# Fitting a Nanobody to a Basic, Partly Greasy Helical Surface

How does a binder grip a surface that is both greasy and strongly charged? The target here, a Holliday junction resolvase from Paenibacillaceae (perhaps one domain of it), poses that problem. Its site is mostly helical, with lysines and arginines set among apolar side chains. The binder must cover the apolar patches, yet leave no charge badly matched. Enzymes of this family cut four-way DNA junctions.

Target sequence: MQKLNIVGIPPTLNEVKRMHYMIQAKEKKRWEQLVRIEVKVQKLQPIDKPVIVTYRFHFKDERRRDPDGYAYSAKAIQDGLVKSGILSDDSFRYVKELRIAEGERRKVAGITIEMEEVA

The binder is a nanobody, touching the target through its three variable loops, CDR1 to CDR3. Residues are numbered sequentially along each chain.

Starting binder sequence: QVQLVESGGGSVQPGGSLRLSCVVSGYTFTASYIGWFRQVPGKGLEWVSGIIDFTGATYYADSVKGRFTISQDNAKNTVYLQMNSLKPEDTAMYYCAALMVPDDSDDILEYWGKGTQVTVSS

The two are predicted to dock like this:
Amino acid sequence: MQKLNIVGIPPTLNEVKRMHYMIQAKEKKRWEQLVRIEVKVQKLQPIDKPVIVTYRFHFKDERRRDPDGYAYSAKAIQDGLVKSGILSDDSFRYVKELRIAEGERRKVAGITIEMEEVA
Amino acid sequence: QVQLVESGGGSVQPGGSLRLSCVVSGYTFTASYIGWFRQVPGKGLEWVSGIIDFTGATYYADSVKGRFTISQDNAKNTVYLQMNSLKPEDTAMYYCAALMVPDDSDDILEYWGKGTQVTVSS
């Protein structure tokens, strides 16, 4: 099982809807490029087998948060993983399950991406 | 054209402190990683610390954790390495380097500074 650790959380859909359209495109590109750098820095290797992918969100506080609201945030990271070649594809043939999970409270918010090969 | 210029090196006694600076110019990419590396003559290059400019995420080699702190000042396009509790084994030429992803490419580009000498001796 490989893990990627990201500092910060990509915007939710509601946050993106409040952005000017030029800012939306720039944010999407920044997160994609960040993932490309992080996979190199953290020495991730391509996975050529079907996977279960868990996006584990680590928040700074205990405010109420709905898991489905963070699917858009997770997709920004997943698009970067596909473009970087870590995930070959994001269809059901390859990503058998996609999980949104709550992690630990942290001083700095972030996401742990857990990618488990299916035997 | 991306250029990296290190400064802040010098001589210091064991237990002392130095602050290295890496000024980045010509920066046109949307995300980058800036790292510090060091080299003792006759030995390989050793990674020391790094920072992602976009998120502020920081990374440290085990040999420097708790003693070195990497930080950035985006208003000055500068990355700092605060080096405390310096030891003779920290003596090396220190280089900053950048990894950048162009907007229109899958390649990761590397840029290097010319280095700044740090000497820790009695």

The structures are computed models, and each reported effect on binding comes from a calculated judgement of the interface, not from an experiment. Each mutant is compared with the incumbent, the best design so far.

## 1. Ala31Asn + Phe54Val

The Ala31Asn + Phe54Val variant of the binder was predicted to lose affinity, and the starting design remained the incumbent. There, Ala31 in CDR1 lay against the target's Gln33, while Phe54 in CDR2 covered Arg30, Trp31 and Leu34. Neither new side chain could be placed reliably. Valine offers less surface than phenylalanine and no aromatic ring, which may have weakened the apolar contact, though the pair cannot be separated.

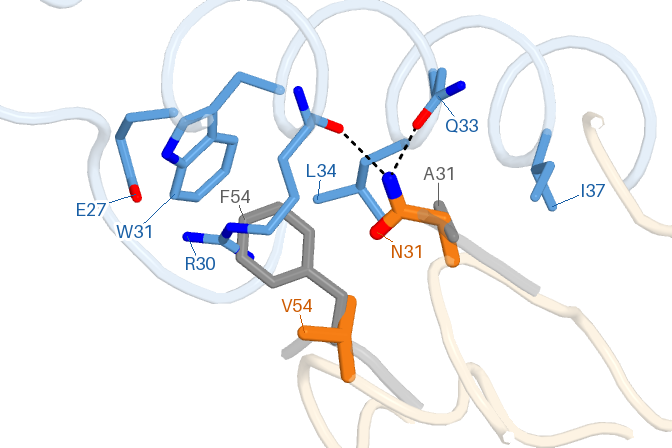
Ala31Asn + Phe54Val near target residues Arg30, Trp31, Gln33 and Leu34, with the old side chains gray, the new ones orange and the target blue. Dashes in these pictures mark polar contacts in a single prediction; a bond that most other predictions lack is treated as absent in the text.

## 2. Ala31Glu + Phe54Lys

The binder bearing Ala31Glu + Phe54Lys was expected to stick to the target worse than the incumbent, which was kept. The same two positions were involved: Ala31 against Gln33, and Phe54 over Arg30, Trp31 and Leu34. The model gave no dependable contacts for either replacement. Lysine would bring a positive charge towards the target's Arg30, a likely source of repulsion, but the share of each replacement is unknown.

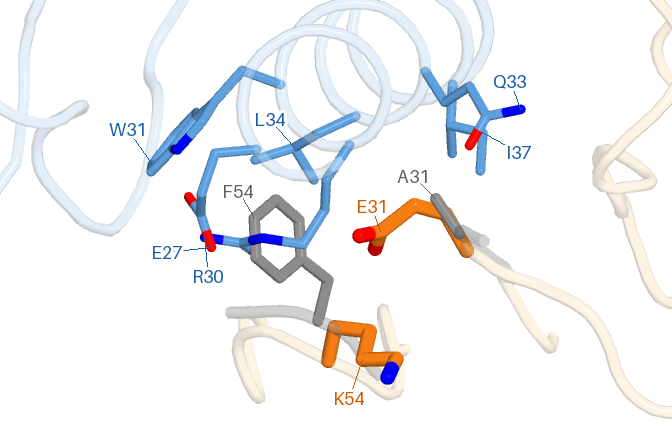
Ala31Glu + Phe54Lys near target residues Arg30, Trp31, Gln33 and Leu34.

## 3. Tyr59Trp

Binding of the nanobody to the target, given Tyr59Trp, was predicted to drop, so the incumbent stayed in place. Tyr59, in CDR2, made a hydrogen bond to the target's Glu38 and rested on Val41. The position of Trp59 was too uncertain to say what replaced those contacts. Tryptophan is larger than tyrosine and lacks its hydroxyl group, so the original combination of polar and apolar contact was probably hard to reproduce.

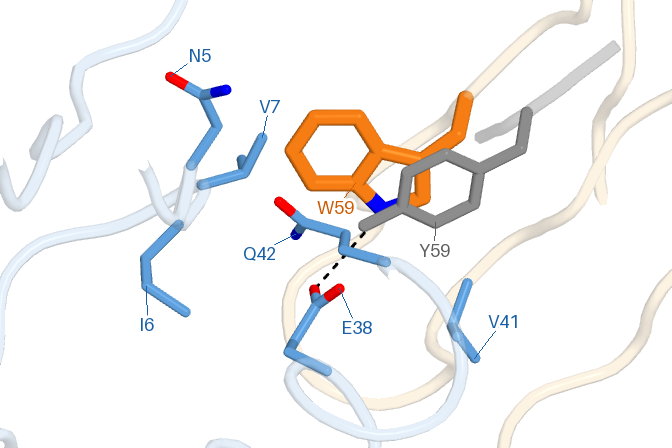
Tyr59Trp near target residues Glu38, Val41 and Gln42.

## 4. Thr30Ile

The Thr30Ile variant of the binder was predicted to keep its affinity, and the incumbent was retained. Thr30, in CDR1, had a hydrogen bond from its backbone to the target's Arg30 and another hydrogen bond to Gln33. Ile30 showed neither, but its side chain lay against Arg30. The new contact may roughly have offset the lost hydrogen bonds.

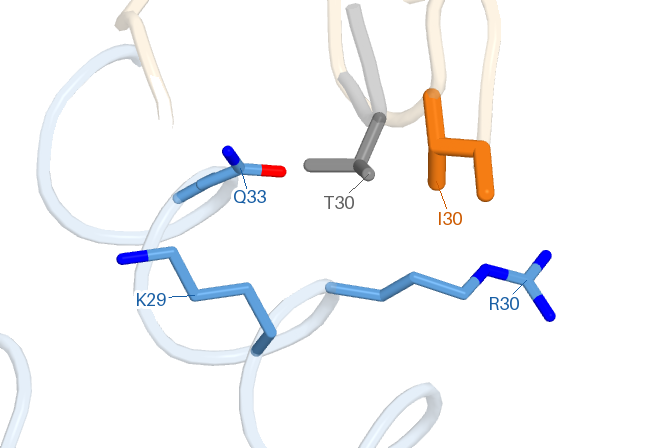
Thr30Ile near target residues Lys29, Arg30 and Gln33.

## 5. Val101Glu

The binder bearing Val101Glu was predicted to stick to the target worse than the incumbent, which was not replaced. Val101 sits in CDR3, where its backbone hydrogen-bonded to the target's Gln33 and its side chain met Gln33 and Ile37. No trustworthy position emerged for Glu101. A charged side chain is a poor substitute for valine beside an apolar residue such as Ile37, which may account for the result.

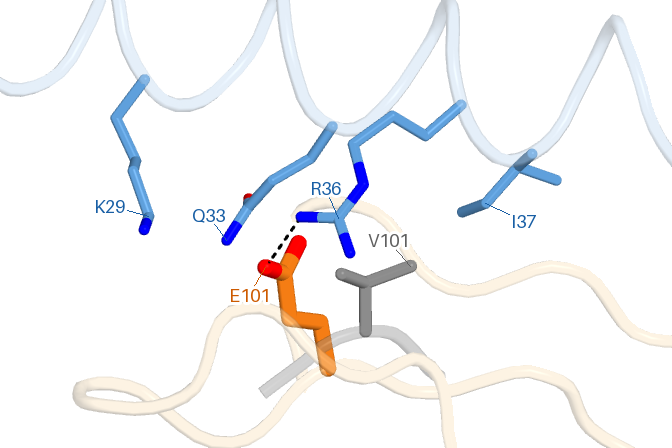
Val101Glu near target residues Gln33, Arg36 and Ile37.

## 6. Phe54Tyr

Binding of the nanobody to the target, given Phe54Tyr, was predicted to drop, and the incumbent was kept. Phe54 still covered Arg30, Trp31 and Leu34 in that design. Tyrosine keeps the aromatic ring and adds only a hydroxyl, but the model could not settle where Tyr54 lay. The added polar group may have suited the apolar neighbours Trp31 and Leu34 poorly; the contacts cannot confirm it.

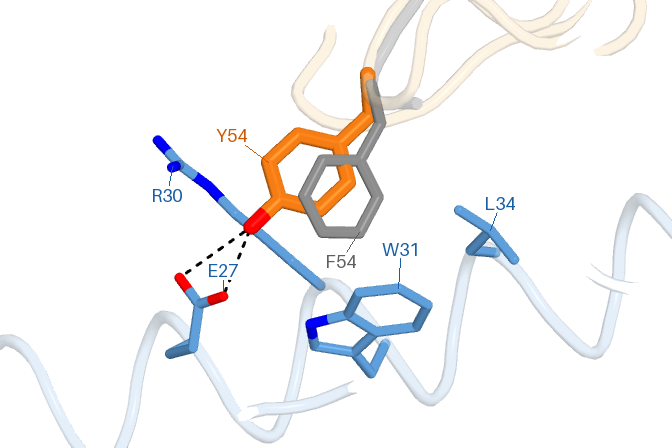
Phe54Tyr near target residues Arg30, Trp31 and Leu34.

## 7. Ala31Pro

The Ala31Pro variant of the binder was predicted to gain a large amount of affinity, and it became the new incumbent. Ala31 had touched only the target's Gln33. Pro31 kept that contact and also reached Leu34 and Ile37. Proline is larger than alanine and still apolar, so the gain plausibly came from covering more of the greasy surface.

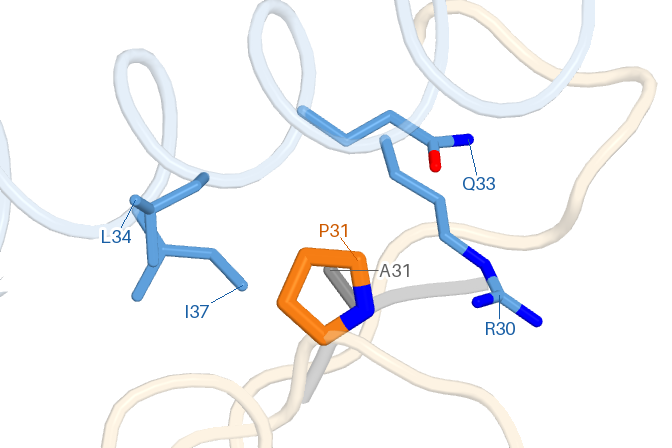
Ala31Pro near target residues Arg30, Gln33, Leu34 and Ile37.

## 8. Ser105Asp

The binder bearing Ser105Asp was predicted to stick to the target about as well as the incumbent, so the Pro31 design was carried forward. Ser105, in CDR3, was only marginally in contact with the target's Lys29 and Arg36. Asp105 remained at the margin, near Arg36 alone. An acidic group should suit a basic neighbour, but this one formed no salt bridge in the model, which may be why little changed.

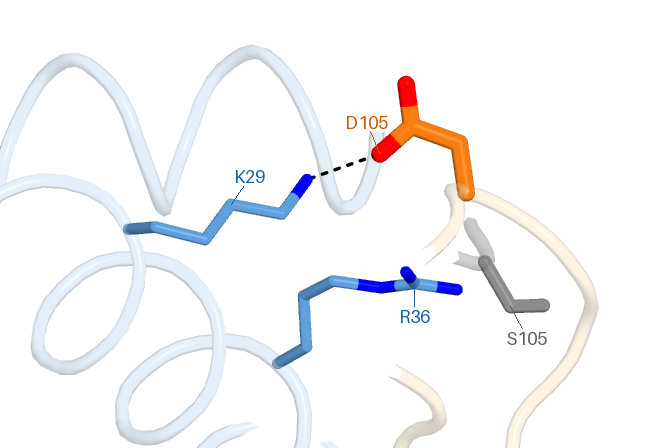
Ser105Asp near target residues Lys29 and Arg36.

## 9. Leu99Tyr + Ile108Leu

Binding of the nanobody to the target, given Leu99Tyr + Ile108Leu, was predicted to rise, and this mutant became the incumbent. Both positions are in CDR3. Leu99 had rested on the target's Lys40, and Tyr99 added Val41. Ile108 had met Arg36 and Lys40, and Leu108 added Ile37. Nearby, Pro102 and Asp106 lost backbone hydrogen bonds. The wider apolar contact may have outweighed those losses, but the replacements were made together and share any credit.

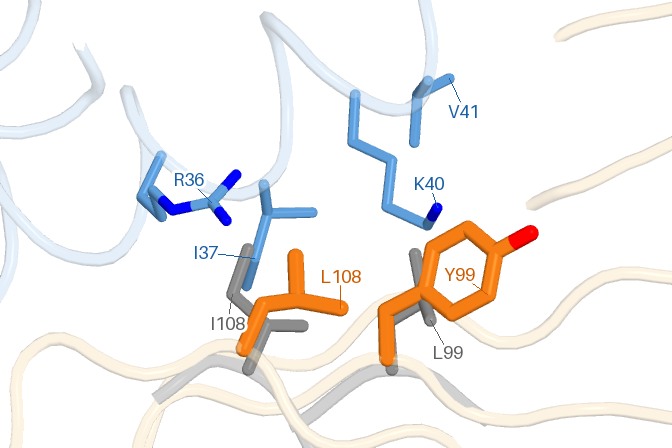
Leu99Tyr + Ile108Leu near target residues Arg36, Ile37, Lys40 and Val41.

## 10. Thr55Ser + Tyr59Trp

The Thr55Ser + Tyr59Trp variant of the binder was predicted to lose a great deal of affinity, and the incumbent stood. Thr55, in CDR2, lay against the target's Val7 and Leu34. Tyr59 hydrogen-bonded to Glu38 and touched Val41 and Gln42. Neither replacement had a reliable position. Tyr59Trp had already been unfavorable alone in the starting design, so it probably contributed here; the effect of Thr55Ser remains unknown.

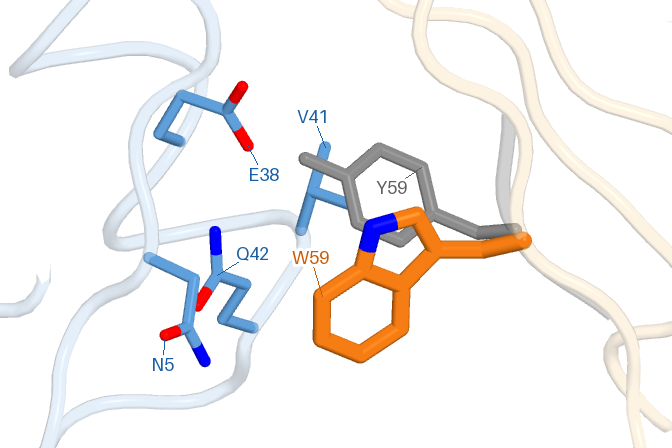
Tyr59Trp, with the mutant laid onto the earlier design's pose, near target residues Glu38, Val41 and Gln42.

## 11. Ser32Gly + Tyr99Gln

The binder bearing Ser32Gly + Tyr99Gln was predicted to stick to the target far worse than the incumbent, which was kept. Ser32, in CDR1, lay at the edge of contact with the target's Ile37, while Tyr99 covered Lys40 and Val41. The new contacts could not be assigned with confidence. Glutamine is polar and has no aromatic ring, so it may have covered Val41 poorly, but Ser32Gly could also have contributed.

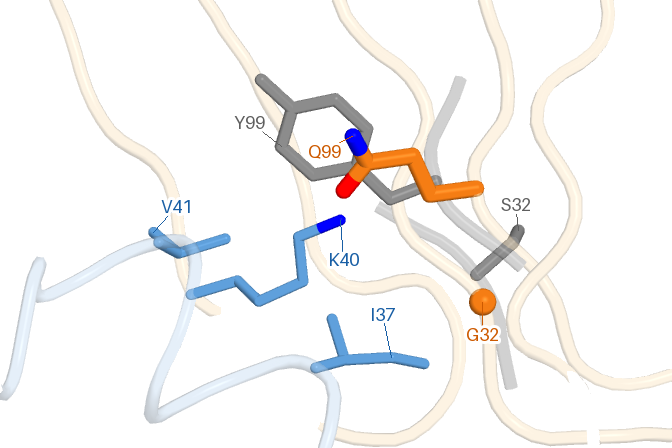
Ser32Gly + Tyr99Gln near target residues Ile37, Lys40 and Val41.

## 12. Phe54Tyr

Binding of the nanobody to the target, given Phe54Tyr, was predicted to stay level in this newer background, and the incumbent was retained. Phe54 now touched only the target's Arg30, and Tyr54 did the same. Elsewhere, the backbone of Phe29 gained a hydrogen bond to Arg30, and Asp103 gained a salt bridge with it. With Trp31 and Leu34 no longer among its contacts, residue 54 may have tolerated the extra hydroxyl more easily.

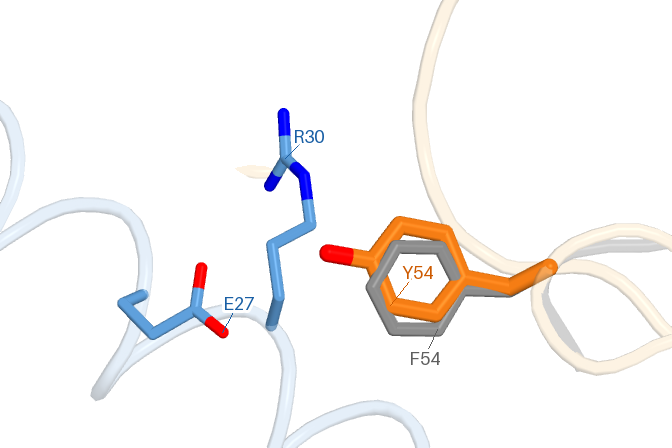
Phe54Tyr near target residues Glu27 and Arg30.

## 13. Thr30Ser + Ser32Gln

The Thr30Ser + Ser32Gln variant of the binder was predicted to gain affinity, and it became the incumbent. Thr30 had only brushed the target's Gln33; the backbone of Ser30 hydrogen-bonded to Arg30. Gln32, like Ser32 before it, stayed at the fringe of Ile37. Glu110 lost its contact with Lys40. The new hydrogen bond may have helped, but the two replacements were not tested apart.

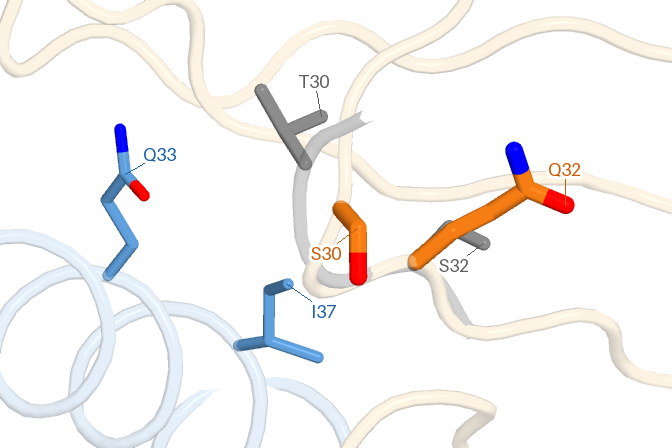
Thr30Ser + Ser32Gln near target residues Gln33 and Ile37.

## 14. Ser30Trp + Asp106Ile

The binder bearing Ser30Trp + Asp106Ile was predicted to stick to the target worse than the incumbent, which remained. Ser30 lost its backbone hydrogen bond to the target's Arg30, and Trp30 found no lasting contact. Asp106 had sat at the margin near Lys29, Arg36 and Lys83; Ile106 gained a backbone hydrogen bond to Arg36 but removed a negative charge from basic surroundings, a plausible cost. Pro31 also lost its contacts with Arg30, Gln33 and Leu34. The pair leaves the cause unresolved.

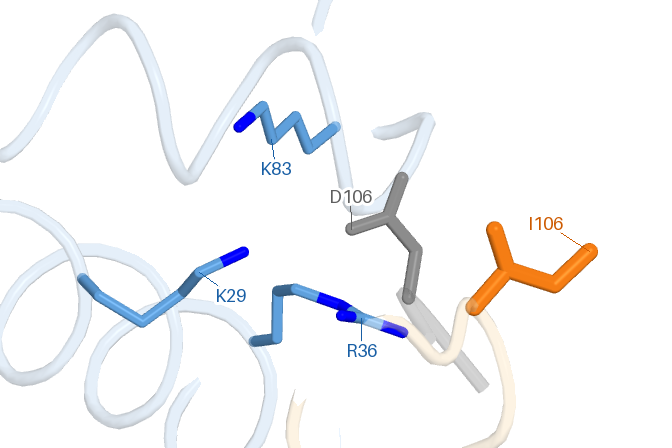
Asp106Ile near target residues Lys29, Arg36 and Lys83.

## 15. Pro31Ala + Tyr99Leu

Binding of the nanobody to the target, given Pro31Ala + Tyr99Leu, was predicted to drop sharply, and the incumbent was kept. Pro31 had met the target's Arg30, Gln33 and Leu34; Ala31 kept only Gln33. Tyr99 had rested on Lys40 and Val41, whereas Leu99 made only marginal contact there. Asp106 gained a salt bridge with Lys83, evidently without compensating. Both replacements are smaller, so lost contact surface is a reasonable explanation for the pair.

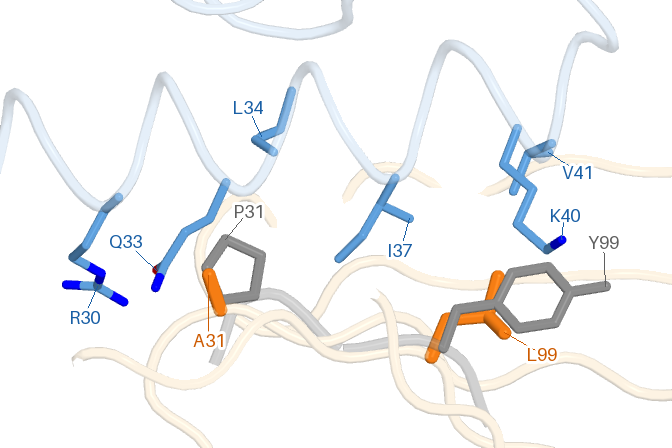
Pro31Ala + Tyr99Leu near target residues Arg30, Gln33, Leu34, Lys40 and Val41.

## 16. Thr55Trp

The Thr55Trp variant of the binder was predicted to lose a great deal of affinity, and it was not carried forward. Thr55 had fitted against the target's Val7 and Leu34. Trp55 kept Leu34 and gained Trp31, but lost Val7. Ser30 lost its backbone hydrogen bond to Arg30, and Pro31 its contacts with Arg30 and Gln33. Tryptophan's bulk probably disturbed this neighbourhood, despite its own apolar contacts.

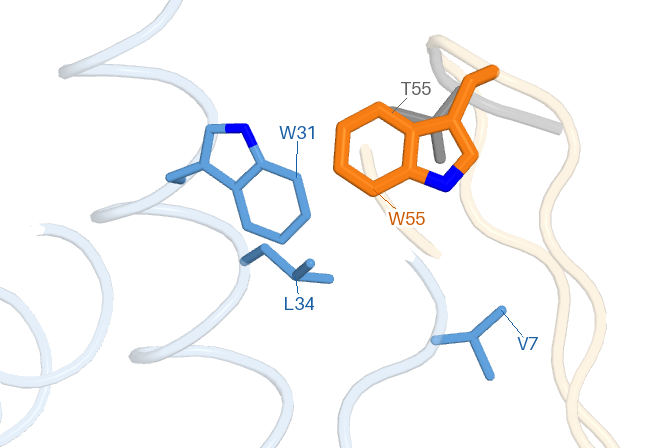
Thr55Trp, with the old binder laid onto the new pose, near target residues Val7, Trp31 and Leu34.

## The final design

The best design overall was the mutant from the thirteenth trial, predicted to bind far better than the starting binder. It carries Thr30Ser, Ala31Pro, Ser32Gln, Leu99Tyr and Ile108Leu.

Final binder sequence: QVQLVESGGGSVQPGGSLRLSCVVSGYTFSPQYIGWFRQVPGKGLEWVSGIIDFTGATYYADSVKGRFTISQDNAKNTVYLQMNSLKPEDTAMYYCAAYMVPDDSDDLLEYWGKGTQVTVSS

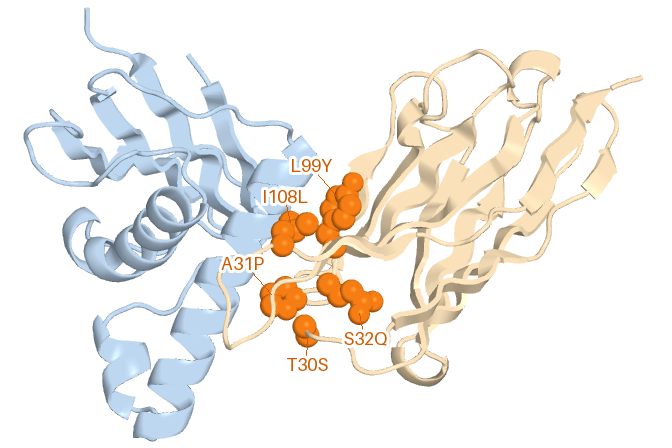
The whole final complex, with the target pale blue, the binder pale orange and the side chains that differ from the start shown as orange spheres.

## What this target wants from a binder

The predictions favor a compact apolar residue at position 31: proline did markedly better than alanine beside Gln33, Leu34 and Ile37. They favor tyrosine at 59, facing Glu38 and Val41, and a small residue at 55, where tryptophan was costly; serine there was never tested alone. Valine suits 101 better than glutamate. An aromatic residue looks sensible at 54, although tyrosine matched phenylalanine in only one of two backgrounds.

Tyrosine at 99 and leucine at 108 are supported as a pair, covering Val41, Ile37 and the neighbouring basic residues. Position 30 seems more tolerant, since isoleucine alone changed little. Acidic residues near the target's lysines and arginines make chemical sense, and the final model pairs Asp103 with Arg30 and Glu110 with Lys40, but neither was tested by replacement. An added acid at 105 brought no benefit.

The predictions advise against bulk at 55 or 59 and against a charge in place of Val101. Polar or smaller replacements at 31, 54 and 99 also look risky, though much of that evidence comes from paired changes.